Target, a bacterial DUF402 domain-containing protein: MSSPRSITVKLVKPEKNQVVTYCARVIRATPEYALVRAVWDHPRLDLGYVTFEPGDVFFEHFYADRWYNVFELRSATGMLKGWYCNVTRPAIISSETIISEDLDLDLFVSAERDRVMRLDVEEFEARGLAQRDPHVYAAACAALEELERLAGAGAPPFCV

Starting design, a 68-residue minibinder: QLELDADRLLRMLGDWEEYRPIRDLAEAYQRASGEEAVRVARETTDALYEYEGGSKGLIASYISRLFR

Predicted structure:
Amino acid sequence: MSSPRSITVKLVKPEKNQVVTYCARVIRATPEYALVRAVWDHPRLDLGYVTFEPGDVFFEHFYADRWYNVFELRSATGMLKGWYCNVTRPAIISSETIISEDLDLDLFVSAERDRVMRLDVEEFEARGLAQRDPHVYAAACAALEELERLAGAGAPPFCV
Amino acid sequence: QLELDADRLLRMLGDWEEYRPIRDLAEAYQRASGEEAVRVARETTDALYEYEGGSKGLIASYISRLFR
């Protein structure tokens, strides 16, 4: 019998000068990769392209060597509802925390992978990263394209 | 200048009691203009980020993109 281990997730949003913090259960964690589990225990939230229901589970994939994360959404009964992907700086994974700096560029992939939707492109472009930090801008754009390629191919983490 | 897609936010939230404070601010934004609208959008943003750790932070992470 094993005890569940918790980890604190910190989603840093520098353009908003905010940090979103929540607790998640560790499924697997190494310095290079973490898979954690968080539960939606709030009323229905309808994003339009996906709806969160009480009891929905987020399986959250964090990578220390990729400029994105992937949040796999399933119903309480295990039915896949889709993937919400964030373009980020590579995560910093420790025994107590996961820190992920959001770059305000997102991708939603439907459960059948037949709808792939870029989100917040206008907000991302308005940050002026292309001028201030071309390396980060290029990495973010490449990350979005890689997510789209993986989703279209049904490759991990989009293979179910 | 801070702007809020209040119509979309109201469609996302429904009429659940837990969301009522945020819903009330979004409705106030729809009635406001000029500098009052900027103030209300800022208040709505602040209300979202007042959530502490645990599962409430997840709400803020998915709504924050409606602010510009």

The site combines a target loop, D41 to L47, with strands carrying the aromatic side chains Y22, W40, F58 and Y84. Acidic target residues, including D102, D106 and D120, lie alongside. The binder meets the loop with M12, W16, E18 and Y19, and lays its fourth helix against the aromatic surface.

Every structure here, and every gain, loss or tie, is a computational estimate rather than a measurement. Each step makes substitutions in the template, the best design so far, and is compared with it.

## Step 1: positions 16 and 59

Does W16->H + I59->M improve predicted binding to the target?

Result: Yes, an improvement. H16 rests on target P43 as tryptophan does, and M59 keeps isoleucine's contacts with target W40 and H42. Flexible methionine may let helix 4 settle differently, since binder L58 gains target F58 and binder R65 hydrogen-bonds to target N86. Neither substitution can be credited alone, and both enter the template.

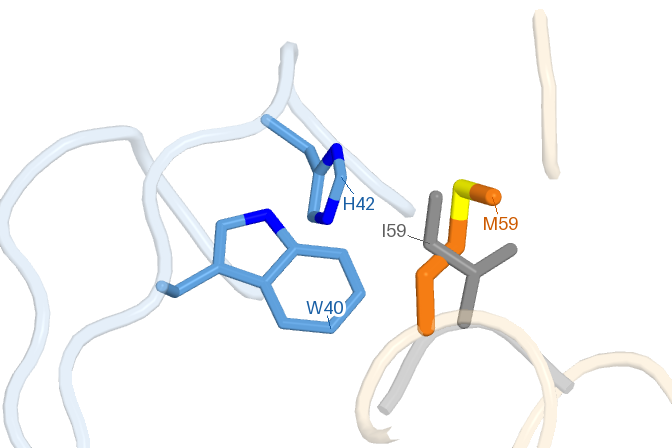
I59->M, with the old side chain gray, the new one orange, and target W40 and H42 blue. These views use one predicted model apiece and draw its polar contacts as dashes; a bond that most other predictions lack is treated as absent in the text.

## Step 2: positions 18, 55 and 67

True or false: E18->V + S55->E + F67->Q would boost predicted affinity.

Result: False; computed affinity falls sharply. In the template, E18 lies against target P43, F67 grazes target K16 and E123, and S55 has no steady partner. The variant cannot be placed reliably on the target, so contacts cannot identify the cause.

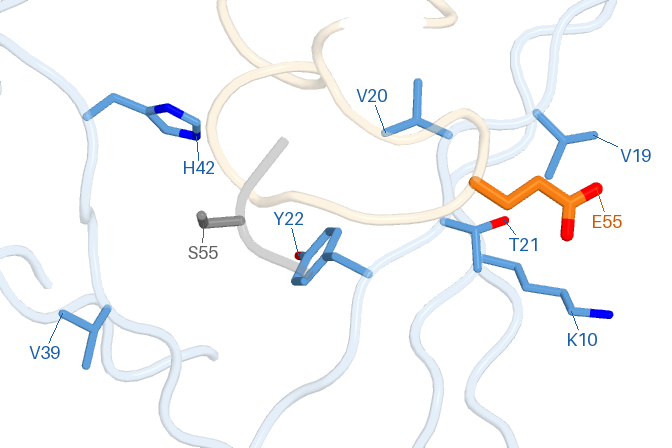
S55->E laid onto the template's pose, near target Y22, V39 and H42.

## Step 3: positions 13, 59 and 62

How would L13->Q + M59->I + Y62->Q change the modelled interaction?

Result: It would weaken it greatly, leaving no dependable pose. Template Y62 sits against target F52, F58 and Y84, a surface that polar glutamine probably suits poorly. L13 only skims the target, though replacing it could disturb the binder's fold. Isoleucine at 59 simply restores the starting residue.

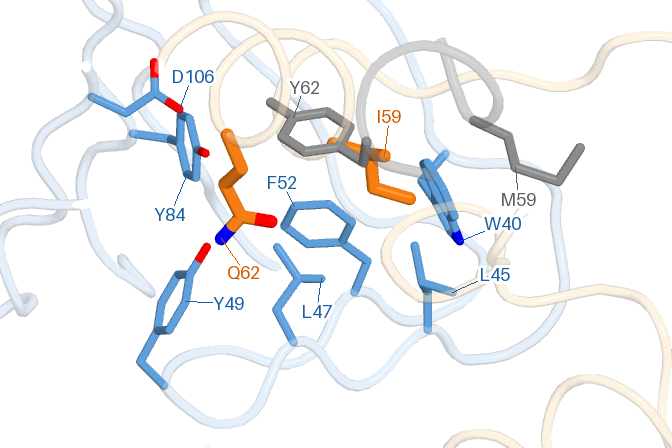
Y62->Q + M59->I laid onto the template's pose, near target W40, F52 and Y84.

## Step 4: positions 58 and 59

Is L58->Y + M59->G expected to improve binding?

Result: No, a large regression. Y58 keeps leucine's partners, target Y22, W40 and F58, but G59 loses target H42 and hardly reaches W40. Glycine both removes a nonpolar side chain and tends to loosen helices, making it the likelier cause, although the tyrosine may contribute.

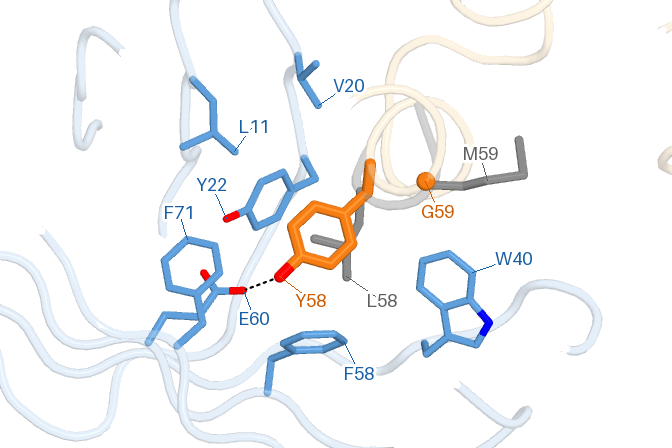
L58->Y + M59->G beside target Y22, W40 and F58.

## Step 5: positions 61 and 65

True or false: S61->D + R65->Y would raise computed affinity.

Result: False; it goes down. D61 leaves target V20 and forms a salt bridge with target K13, but also sits near the like charge of target D102. Y65 leans on target D120, giving up arginine's salt bridges to target D102 and D106 and hydrogen bonds to Y84 and N86. Together, the changes may make this face too negative for its acidic surroundings.

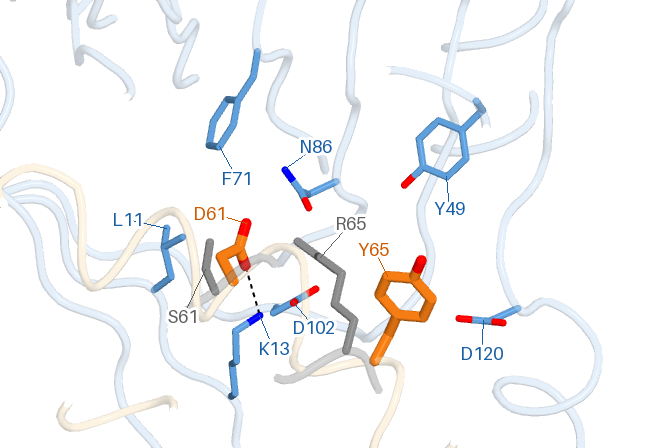
S61->D + R65->Y beside target K13, D102 and D120.

## Step 6: positions 54 and 57

What would G54->F + G57->N do to the predicted interaction?

Result: It would weaken it severely. F54 reaches target W40, but the binder shifts. Position 57 moves from the edge of target V20, T21 and Y22 toward L11 and F71, while binder L58, M59 and Y62 lose target W40, H42 and F58, respectively. The template's pose perhaps lacks room for one or both new side chains.

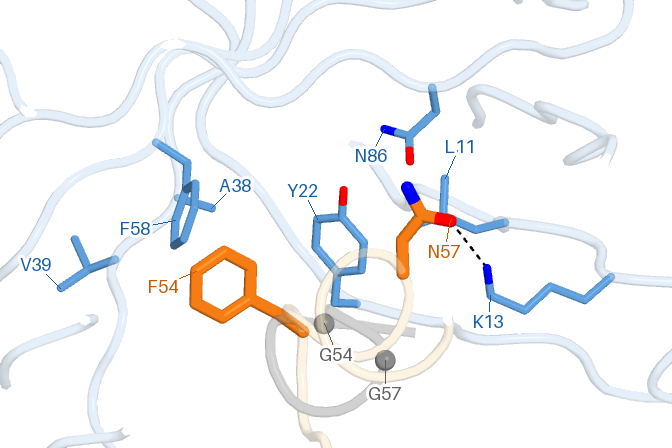
G54->F + G57->N near target L11, Y22 and F58, with the template laid onto the new pose.

## Step 7: positions 1, 13 and 54

Does Q1->H + L13->F + G54->Q represent an improvement in modelled binding?

Result: No; it is neither better nor worse. Position 1 still has no steady target contact. F13 firms up a glancing contact with target L45, and Q54 meets target H42, in a different pose. New contacts need not bring a net gain, and the template stays.

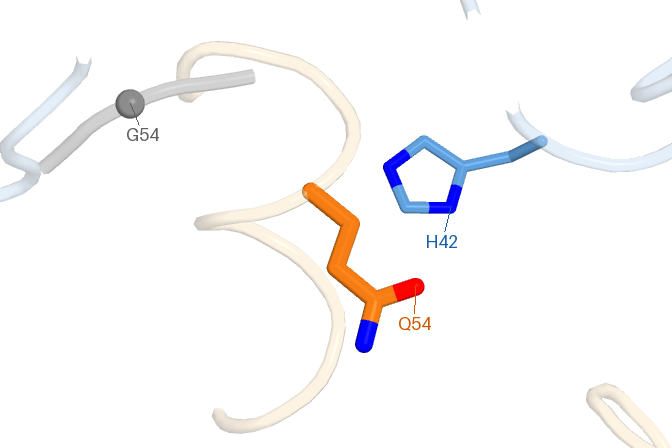
G54->Q beside target H42, with the template laid onto the new pose.

## Step 8: positions 55, 64 and 65

True or false: S55->E + S64->K + R65->L would increase expected affinity.

Result: False; the prediction drops steeply. K64 takes over R65's salt bridges to target D102 and D106, but approaches the positive target K13. L65 lies on target Y49 and L119, E55 makes only faint contacts, and binder M59 loses target H42. Charge repulsion or a poorly accommodated glutamate could be responsible.

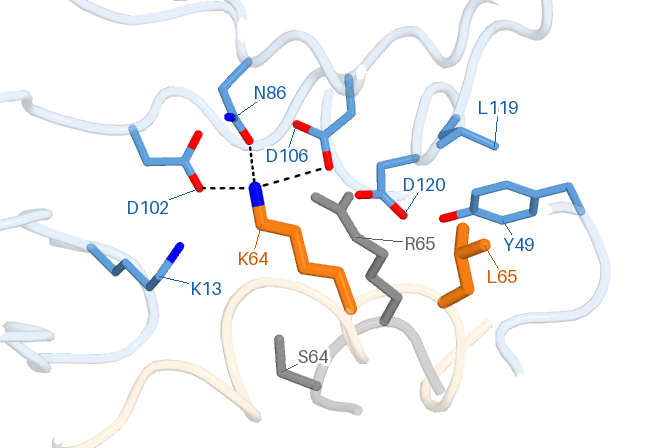
S64->K + R65->L near target K13, D102, D106 and L119, with the template laid onto the new pose.

## Step 9: positions 19 and 59

How would Y19->L + M59->Q affect the computed interaction?

Result: It would weaken it greatly, and no reliable pose emerges. Template Y19 rests on target P43 and hydrogen-bonds to its backbone, a bond leucine's side chain cannot make. Glutamine also puts a polar group where M59 covers target W40 and H42. Either change could matter.

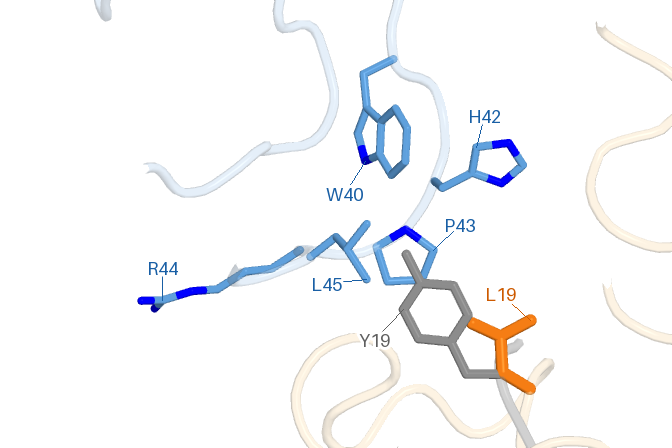
Y19->L laid onto the template's pose, near target H42, P43 and L45.

## Step 10: positions 55 and 57

Is S55->E + G57->A predicted to bind the target better?

Result: No, a regression. Unlike serine, E55 lies along target A38 to W40 and bonds to the V39 backbone, but its charge approaches target D41. A57 presses on target V20 and Y22, while binder L58 loses target Y22 and W40. Repulsion and displaced packing plausibly outweigh the additions.

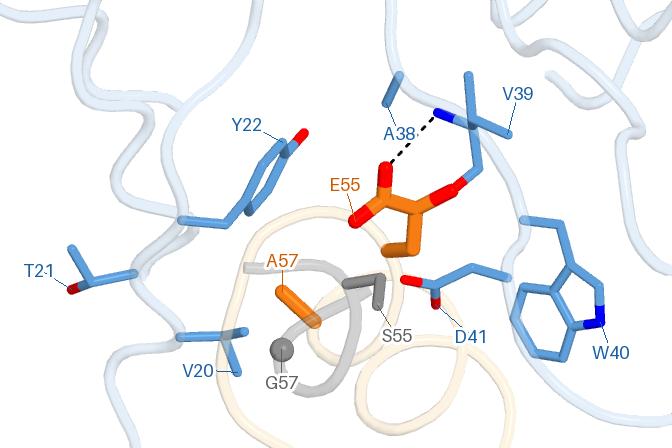
S55->E + G57->A beside target V20, Y22, V39 and D41.

## Step 11: positions 45, 52 and 62

True or false: T45->K + E52->F + Y62->W would boost modelled affinity.

Result: True, it goes up. Binder position 52, previously without a steady partner, now covers target W40 and H42, and binder Y51 gains a hydrogen bond to that histidine. W62 trades target F52, F58 and Y84 for L45 and L47, while K45 only brushes target K16 and Q18. The added ring-against-ring packing is an attractive explanation, though not an isolated one. All three substitutions join the template.

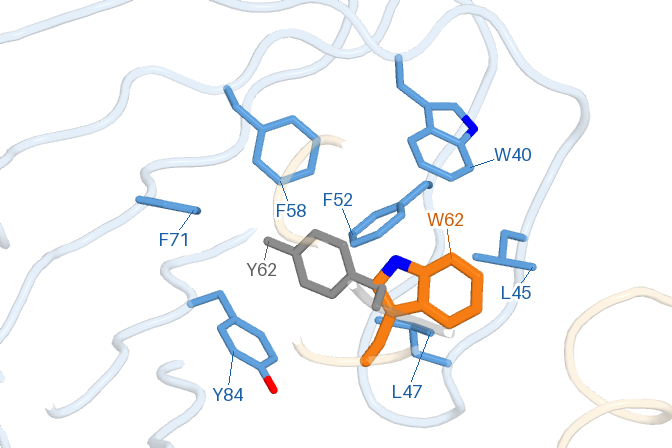
Y62->W among target L45, L47, F52 and Y84.

## Step 12: positions 56 and 62

How would K56->S + W62->V change the predicted interaction?

Result: It would strengthen it. Where K56 lies against target D41, S56 touches target F58 and hydrogen-bonds to target E60. V62 retains target L47, and binder S55 and the G57 backbone gain hydrogen bonds to target H42 and Y22, respectively. Smaller side chains may let the binder seat more closely. Both are carried forward.

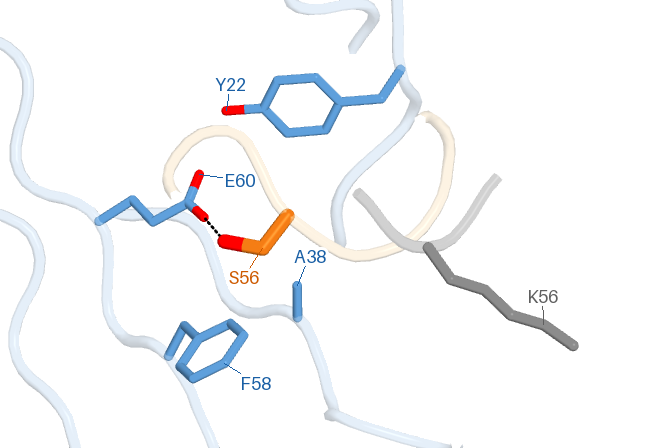
K56->S near target Y22, F58 and E60, with the previous template laid onto the new pose.

## Step 13: positions 58 and 59

Does L58->A + M59->A improve computed binding?

Result: No; it stays about level. Template L58 now nestles among target F52, F71, L73 and Y84, whereas A58 touches target F52 and F58. A59 gives up target L45 and F52 and scarcely reaches W40. The contacts do not readily explain this tolerance, although binder V62 picking up target F52 may help. The template is unchanged.

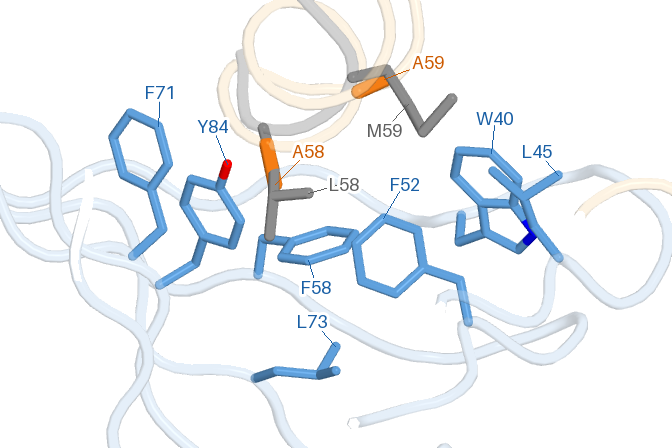
L58->A + M59->A among target W40, F52, F71 and Y84.

## Step 14: positions 18, 19 and 58

True or false: E18->Y + Y19->H + L58->V would raise predicted affinity.

Result: False; it falls a long way. Y18 and H19 both still touch target P43, but position 19 loses its hydrogen bond to that backbone and its contact with target L45. Binder Y51 also leaves target H42. Since V58 keeps most of leucine's partners, and alanine is tolerated there, suspicion falls on the helix 2 pair, particularly the loss of Y19.

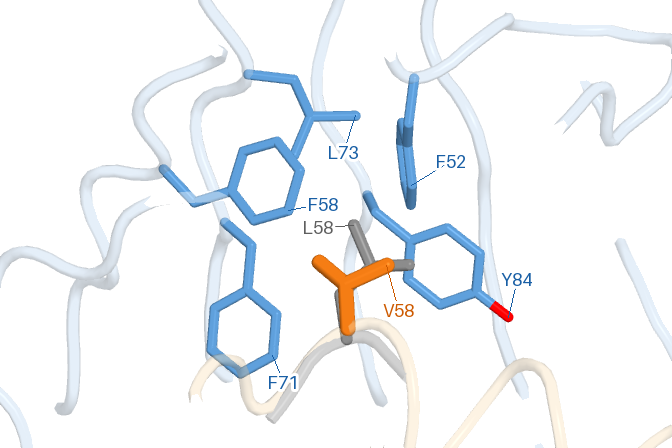
L58->V among target F52, F58, F71, L73 and Y84.

## Step 15: positions 53 and 58

What would G53->N + L58->F do to the modelled interaction?

Result: It likely wouldn't change it. N53, like glycine, remains at the fringe of target Y22. F58 keeps leucine's partners and adds target L47, F58 and F108, but hydrogen bonds from binder Y51 and S56 disappear. These effects may cancel, and the template stands.

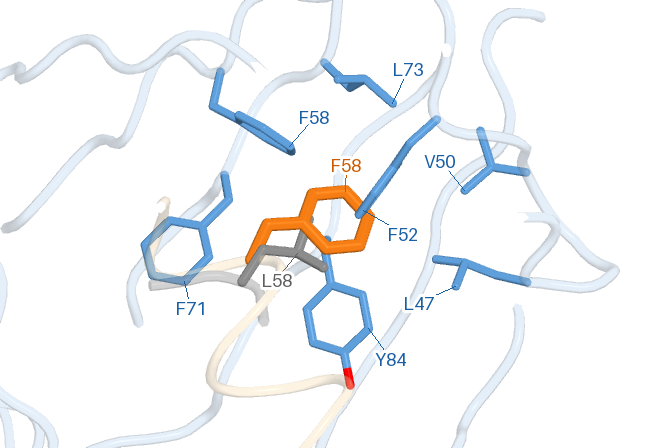
L58->F among target L47, F52, F71 and Y84.

## Step 16: positions 59 and 64

Is M59->I + S64->N an improvement in expected binding?

Result: No; it is neither better nor worse. I59 holds target W40 but loses target L45 and F52. N64 preserves serine's contacts with target K13 and K16 and adds a hydrogen bond to target D104, perhaps offsetting the lost packing. Neither is kept.

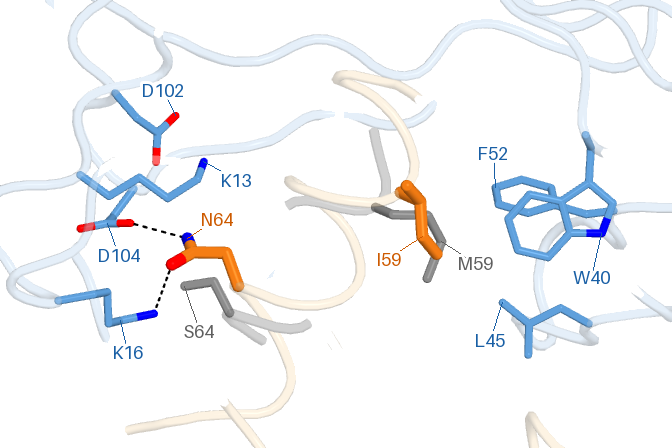
M59->I + S64->N beside target K13, K16, W40 and D104.

## Step 17: positions 56, 58 and 65

True or false: S56->Y + L58->W + R65->E would increase computed affinity.

Result: False; it stays level. Y56 exchanges the bond to target E60 for bonds to target V39 and D41, and W58 spreads across more of the nonpolar pocket. E65, however, replaces a salt bridge to target D120 with a negative charge near both D106 and D120. Repulsion may cancel the extra packing, and the template remains.

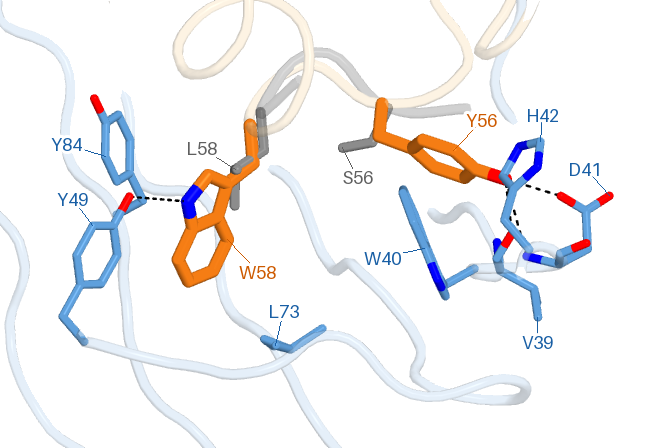
S56->Y + L58->W among target V39, D41, L73 and Y84.

## Step 18: positions 51 and 65

How would Y51->R + R65->K alter the predicted interaction?

Result: It would likely leave it as it is. R51 keeps the hydrogen bond to target H42 without tyrosine's packing. K65 loses target L119, but keeps the salt bridge to target D120 and adds one to D106. Both appear to preserve the polar roles of the residues they replace.

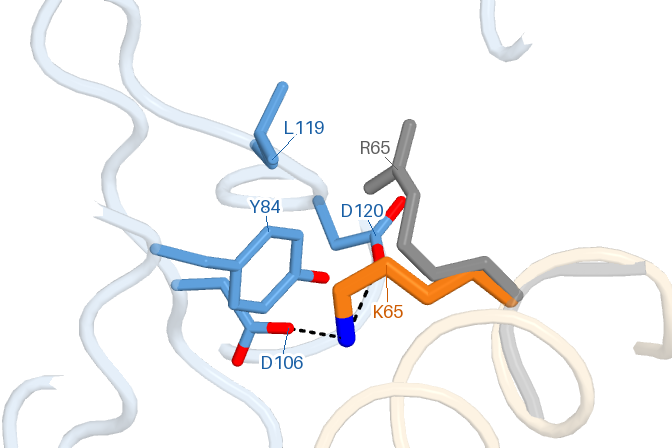
R65->K beside target Y84, D106, L119 and D120.

## What this target wants

The best design overall is the template from step 12, predicted to bind far better than the start. It carries W16->H + T45->K + E52->F + K56->S + I59->M + Y62->V.

Final sequence: QLELDADRLLRMLGDHEEYRPIRDLAEAYQRASGEEAVRVARETKDALYEYFGGSSGLMASVISRLFR

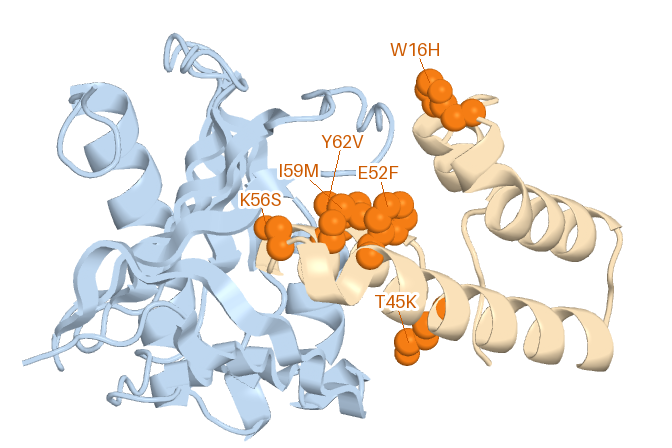
The whole final complex, with the target pale blue, the binder pale orange and side chains that differ from the start as orange spheres.

Because substitutions come in groups, each position's role is an inference. The predictions favor a firm hold on the target loop. Binder M12 pairs its backbone with target D46, and Y19 bonds to the backbone of target P43; both variants lacking that tyrosine fare far worse. Aromatic residues at binder positions 51 and 52 cover target H42 and W40, though arginine can serve at 51.

Where helix 3 turns into helix 4, the predictions favor small residues: S55, S56 and G57 hydrogen-bond to target H42, E60 and Y22, although tyrosine is tolerated at 56. Binder positions 58, 59 and 62 suit nonpolar side chains, facing the target's aromatic pocket and its L45 and L47. Size is flexible here, and extra bulk at 58 brings no net gain. Arginine or lysine at 65 complements target D120, without appearing indispensable.

The predictions argue against replacing binder Y19, putting glutamate at 55, enlarging G57, placing glycine at 59 or glutamine at 59 or 62, and combining an acid at 61 with loss of the positive charge at 65.